Substitutions in a minibinder against a Paenibacillus DinB family protein

The target is a DinB family protein from Paenibacillus: MQQTEALLEAWLKQRAILEKLLLPIPDHHAGFAPWDGAMTVSELAQHIGASADMFIRLAKTGEGQIGMPPTIECASMKEVRRIVQEWTAKTTEMFKTLTAEDLKTVYHSPFPNLDGPRSKLVRLVIDHEIHHKGQLFVYARMLGVQELPFPL

The starting binder is: MTPSERAAARIFDFVLYLVRDADLSRDELRDQVQYVVDGSGLEPGFIPDEMIDAIADRILEAKR

Predicted complex (target, then binder):
Amino acid sequence: MQQTEALLEAWLKQRAILEKLLLPIPDHHAGFAPWDGAMTVSELAQHIGASADMFIRLAKTGEGQIGMPPTIECASMKEVRRIVQEWTAKTTEMFKTLTAEDLKTVYHSPFPNLDGPRSKLVRLVIDHEIHHKGQLFVYARMLGVQELPFPL
Amino acid sequence: MTPSERAAARIFDFVLYLVRDADLSRDELRDQVQYVVDGSGLEPGFIPDEMIDAIADRILEAKR
Repeated sequence: MQQTEALLEAWLKQRAILEKLLLPIPDHHAGFAPWDGAMTVSELAQHIGASADMFIRLAKTGEGQIGMPPTIECASMKEVRRIVQEWTAKTTEMFKTLTAEDLKTVYHSPFPNLDGPRSKLVRLVIDHEIHHKGQLFVYARMLGVQELPFPL
Repeated sequence: MTPSERAAARIFDFVLYLVRDADLSRDELRDQVQYVVDGSGLEPGFIPDEMIDAIADRILEAKR
């Protein structure tokens, strides 16, 4: 199995768990946050989607700014799930275009931790997905959701 | 929280995540914060200079 295929499979596994995790969250809890100033369910789910797409595009193109991608206001979990699915489709399309040569190409980053082979950005996407998905499992438990997928 | 304060909190978390393994000076941290602010699709001045300075100070302290 090529490195690019293995990375795509690893990421899609985590994204599939995220999408499954969002299913049992009641529709009216898109705005839930566990403390004042925390991301809401909607913001955190969108952050996962948008940031993964940003880093995969950087891995493919070697260009673009790094920032906090904007989120849109969602009134319902139905809307949140739709937006995440749209991000998944968009990011998967780009991710599938990554080649072994892309992954070996150096990304010259203003952030020293990101400087190096573009495979570093792809591994960051997977780590970041796992990290924030873990936060959403806690949110779901706080909301009383009892039937959740295995987190890994 | 004001909208600017919420954005500043998100930017703090993100920059800290991005620089967690780097040993940067205060001035370098401020530059990294400004870079992320500039890339975030915000109106100019939405995060005022004093908040950018405060974020950099908080990151420097969090890494000690």

All structures and effects here are computed rather than measured, and each effect reflects how a structure prediction model rates the interface.

1. The first trial makes binder substitutions F14V in helix 1 and Q32V in helix 2. F14 rests against target F55, I66, G67 and M68, while Q32 touches target F111 and hydrogen-bonds to the P110 backbone. The predicted effect is strongly negative, so the starting design remains the current lead. The variant cannot be placed reliably on the target. Valine may be too small to replace the ring, though either substitution could be responsible.

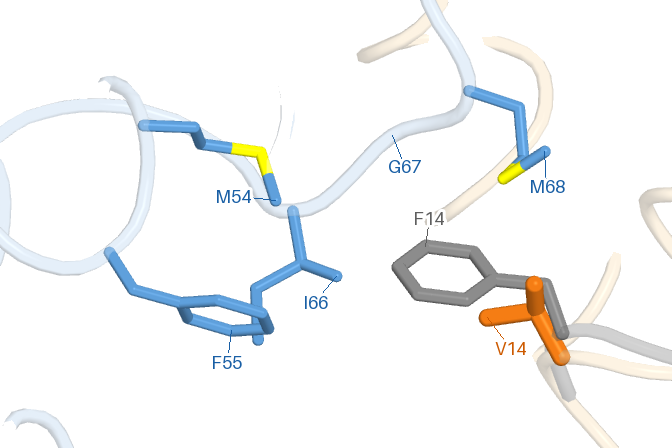
F14V beside target F55, I66, G67 and M68, with the old side chain gray, the new one orange and target residues blue. The close-ups each come from a single predicted structure, whose polar contacts are dashed; the discussion ignores those that don't recur across predictions.

2. R10Q in helix 1 comes with Y35A in helix 2. R10 forms a salt bridge with target E43, touches M39 and hydrogen-bonds to the G37 and A38 backbone; Y35 lies against target I66, P110 and F111. The pair is predicted to be tolerated, without gain, and is not kept. Q10 retains the target M39 contact, and A35 only grazes target I66 and F111. Neither the salt bridge nor the tyrosine ring appears essential.

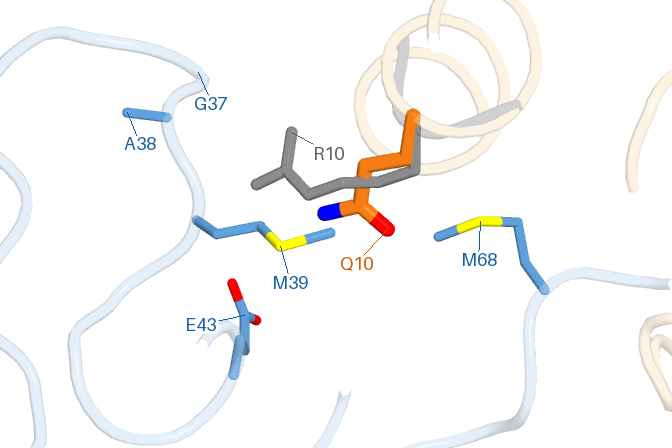
R10Q near target G37, A38, M39 and E43.

3. Y17F removes a hydroxyl from a helix 1 ring that contacts target L124 and H128, and A22S alters a loop residue that brushes target N113. This variant outperforms the starting design in silico and becomes the current lead. F17 keeps both partners, and S22 skims target P112 and N113. Binder F14 trades target I66 for H47, and binder L18 gains target F55. A less polar ring may help helix 1 settle, but the serine could also contribute.

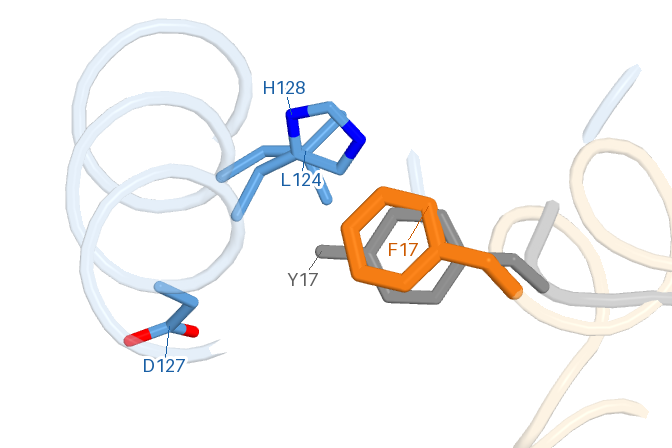
Y17F beside target L124, D127 and H128.

4. Next come R6K in helix 1 and D21G in the following loop. R6 makes a salt bridge with target E43, and D21 has marginal contact with target N113. The predicted effect is positive, and both substitutions are carried forward. K6 lies against target G37, which binder M1 releases, while G21 has no steady partner. Binder R20 gains a backbone hydrogen bond with target N113, perhaps because glycine lets the loop adjust.

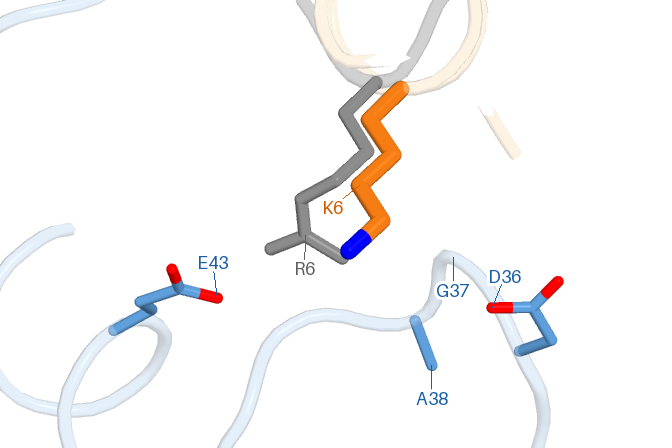
R6K with target D36, G37, A38 and E43.

5. F14K and L18G change the same face of helix 1. F14 contacts target H47, F55 and I66 through M68; L18 touches target F111 and makes a backbone hydrogen bond with N113. Together they are predicted to be severely damaging and are discarded. No dependable bound arrangement emerges. A charge in a largely nonpolar patch is probably costly, and glycine both removes a side chain and tends to destabilize helices.

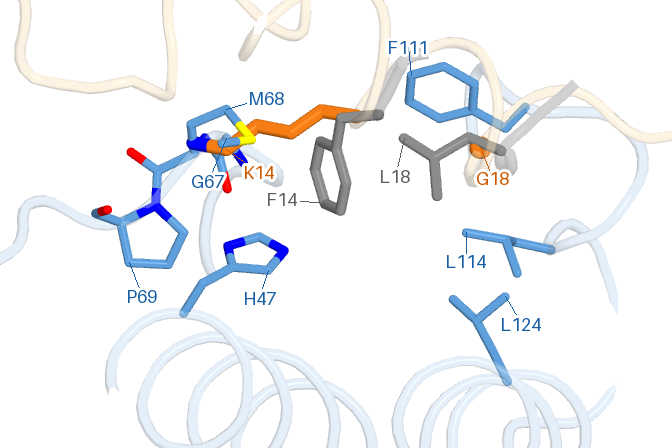
F14K and L18G, laid onto the earlier design's pose, near target H47, M68, F111 and L124.

6. In helix 2, V36W and S40Y introduce aromatic rings. V36 sits against target G67 and F111, and S40 touches target M68 and hydrogen-bonds to its backbone. In silico the variant greatly underperforms the current lead, which stands. The model finds no convincing placement, suggesting that there is too little room for one or both rings so near the target backbone.

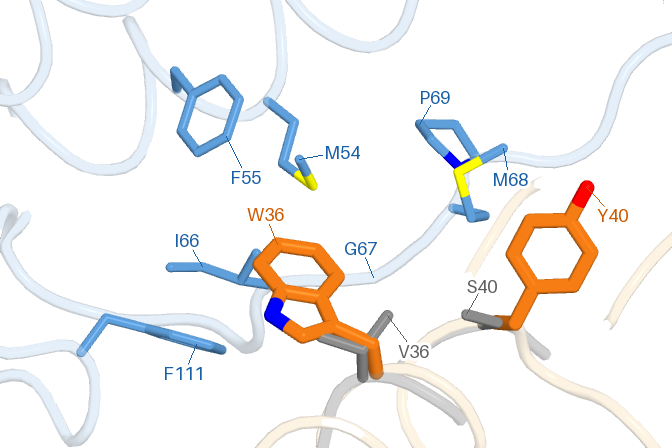
V36W and S40Y, superimposed on the earlier design's pose, with target G67, M68 and F111.

7. L18H and V19A replace two helix 1 residues that touch target F111, with L18 also making its backbone hydrogen bond to target N113. A large negative effect is predicted, and neither is kept. Both new residues still meet target F111, and H18 also reaches target L114 and L124. However, binder F14 loses target H47 and G67, and binder F17 loses target H128. The more polar histidine may shift the helix and unseat those rings.

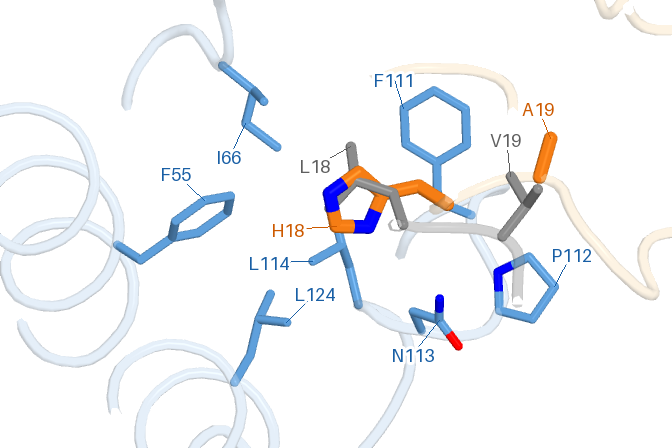
L18H and V19A among target F111, N113, L114 and L124.

8. This trial pairs V19S with Q32L. Both old residues contact target F111, and Q32 hydrogen-bonds to the target P110 backbone. The combination is predicted to be advantageous and becomes the current lead. S19 still touches target F111, while L32 gives up the hydrogen bond and nestles against target P110 and F111. Binder M1, F17 and L18 gain target G37, H131 and L124, respectively. Leucine plausibly suits the nonpolar proline and phenylalanine rings, although its contribution is not isolated.

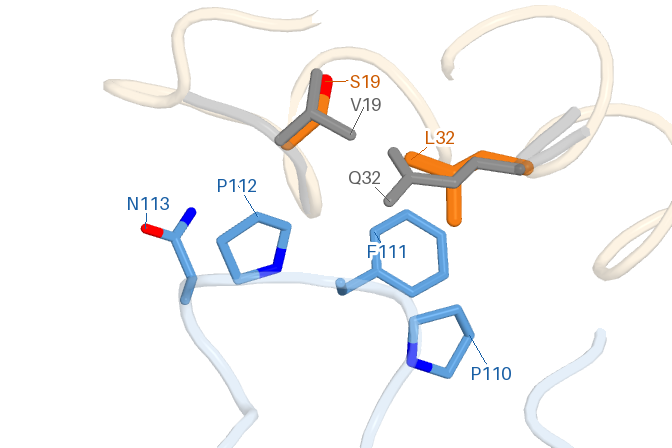
Q32L and V19S beside target P110, F111, P112 and N113.

9. L60Y and K63L lie in helix 3, where neither old residue steadily contacts the target. The predicted effect is neutral, leaving the current lead in place. The new side chains also lack steady contacts, which probably explains the result, although binder L18 loses target F55 and binder S19 loses target F111.

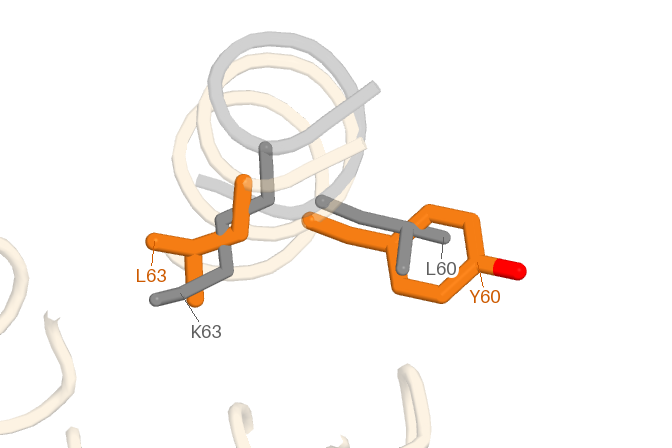
L60Y and K63L, with no target residue close enough to be drawn.

10. L32S and G39P both alter helix 2. L32 rests on target P110 and F111, while G39 lightly brushes target Q65 through M68. The variant underperforms in silico and is set aside. S32 keeps only target F111, and P39 meets target Q65. Among other shifts, binder Y35 loses a hydrogen bond to the target I66 backbone. Reduced nonpolar contact, distortion of the helix by proline, or both could account for the decline.

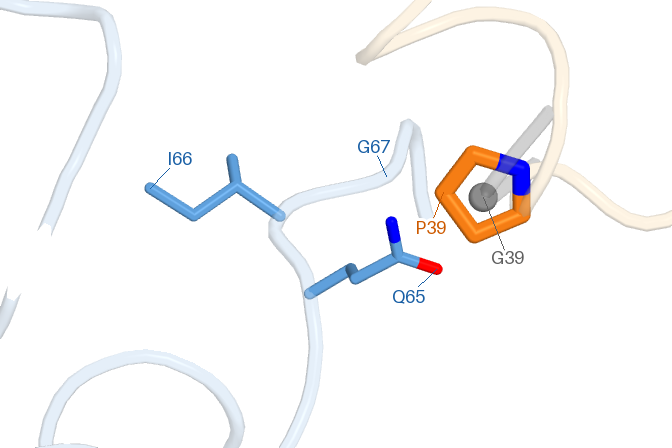
G39P near target Q65, I66 and G67.

11. L18D and L32K exchange two leucines for charged residues. L18 contacts target F55, F111, L124 and N113, and L32 contacts target P110 and F111. The pair is predicted to be highly damaging, so both leucines stay. No reliable complex is obtained. The likely cost is stripping water from charged groups on the nonpolar surface around target F111.

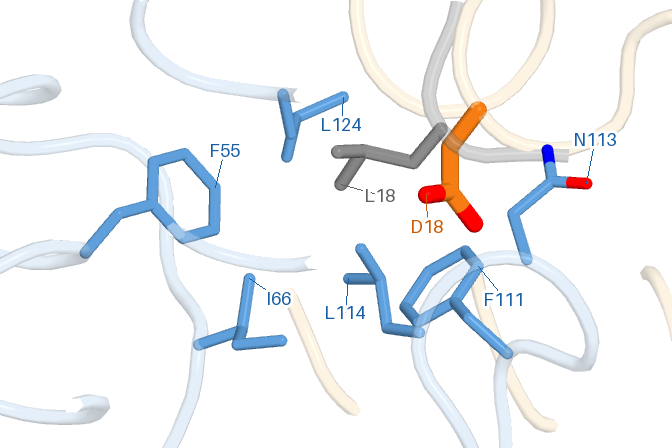
L18D, overlaid on the earlier design's pose, with target F55, F111, N113 and L124.

12. F14Q is combined with V36S. F14 lies against target H47, F55, G67 and M68, and V36 against target G67 and F111. The predicted effect is sharply negative, and the current lead is unchanged. Q14 hydrogen-bonds to the target G67 backbone but loses target H47 and F55, and S36 makes only glancing contacts. The new hydrogen bond apparently cannot make up for the lost nonpolar packing.

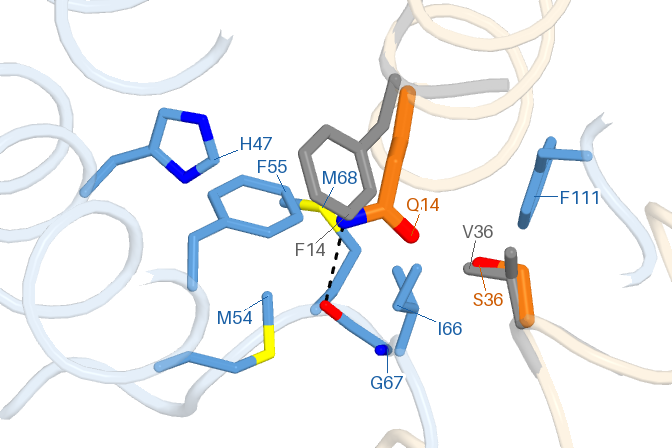
F14Q and V36S with target H47, F55, G67, M68 and F111.

13. F17L in helix 1 accompanies L24R in the loop. F17 touches target L124, D127, H128 and H131, and L24 touches target P112. This design underperforms by a wide margin in silico and is dropped. L17 makes only a backbone hydrogen bond with target N113, R24 hydrogen-bonds to the target P110 backbone, and binder L18 loses target F55 and L124. Leucine may lack the ring's reach across the target helix, though the loop change could matter too.

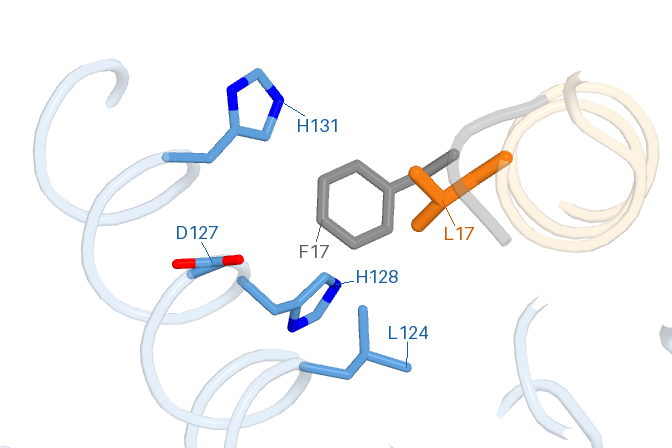
F17L beside target L124, D127, H128 and H131.

14. L24V shortens the side chain touching target P112, and V36I lengthens the one touching target G67 and F111. The substitutions are predicted to be very damaging and are not retained. The binder has no trustworthy modelled position, so contacts cannot explain why such modest changes cost so much. One or both sites may demand a precise shape.

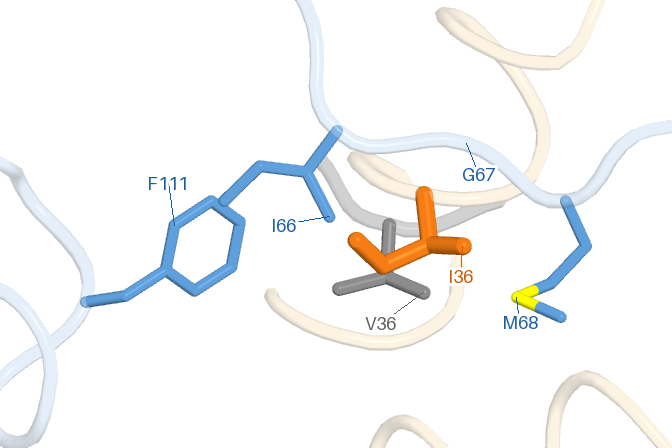
V36I near target I66, G67, M68 and F111.

15. R10A is tried with L32Y. R10 engages target G37, A38, M39 and E43, while L32 covers target P110 and F111. The predicted effect is negative, and the current lead holds. A10 scarcely reaches target M39 and M68; Y32 keeps leucine's partners and adds a hydrogen bond to the target P110 backbone. Binder F17, L18 and S19 each lose a contact. Alanine may be too short, or tyrosine's bulk may displace helix 1.

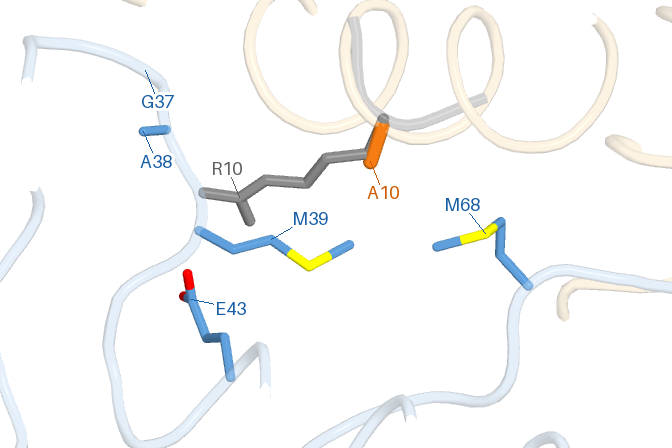
R10A with target G37, A38, M39, E43 and M68.

16. R10H replaces the same arginine, with its links to target G37 through M39 and E43, and D38Y changes a helix 2 residue that grazes target Q65. The pair is predicted to be tolerated but brings no advantage and is not adopted. H10 keeps target M39 and the G37 backbone hydrogen bond, and Y38 takes over target Q65 from binder Y35. Binder K6 gains a salt bridge with target E43, possibly offsetting the one lost.

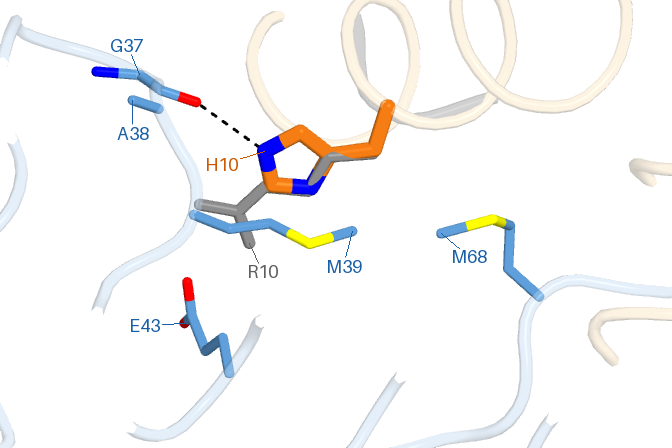
R10H beside target G37, A38, M39 and E43.

The best design overall comes from trial 8 and far outperforms the starting binder in silico, with a confidently predicted interface. It carries R6K, Y17F, V19S, D21G, A22S and Q32L: MTPSEKAAARIFDFVLFLSRGSDLSRDELRDLVQYVVDGSGLEPGFIPDEMIDAIADRILEAKR

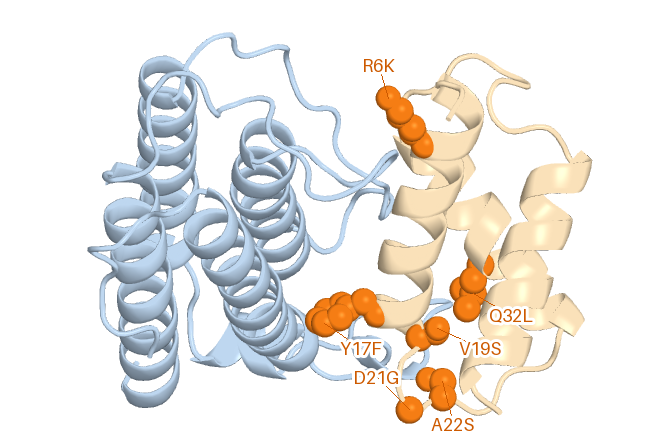
The whole final complex, with the target pale blue, the binder pale orange and side chains that differ from the start as orange spheres.

The predictions favor a closely fitted nonpolar core, although paired substitutions leave each position's share uncertain. On binder helix 1, that means phenylalanine at 14 against target H47, F55, G67 and M68, phenylalanine at 17 along target L124, D127, H128 and H131, and leucine at 18 among target F55, F111 and L124. Binder L24, L32 and V36 add aliphatic side chains around the target's P110 to P112 stretch, and the small binder S40 hydrogen-bonds to the target M68 backbone.

Other binder positions appear more forgiving. Arginine, glutamine or histidine at 10 can each reach target M39, serine is accepted at 19, and the favored loop has glycine at 21 and serine at 22. The predictions argue against shrinking the two core rings, putting polar or charged residues at 14 or 18, replacing leucine at 32 with serine or lysine, and reshaping 24 or 36. Proline at 39 and a bulky ring at 40 are also suspect.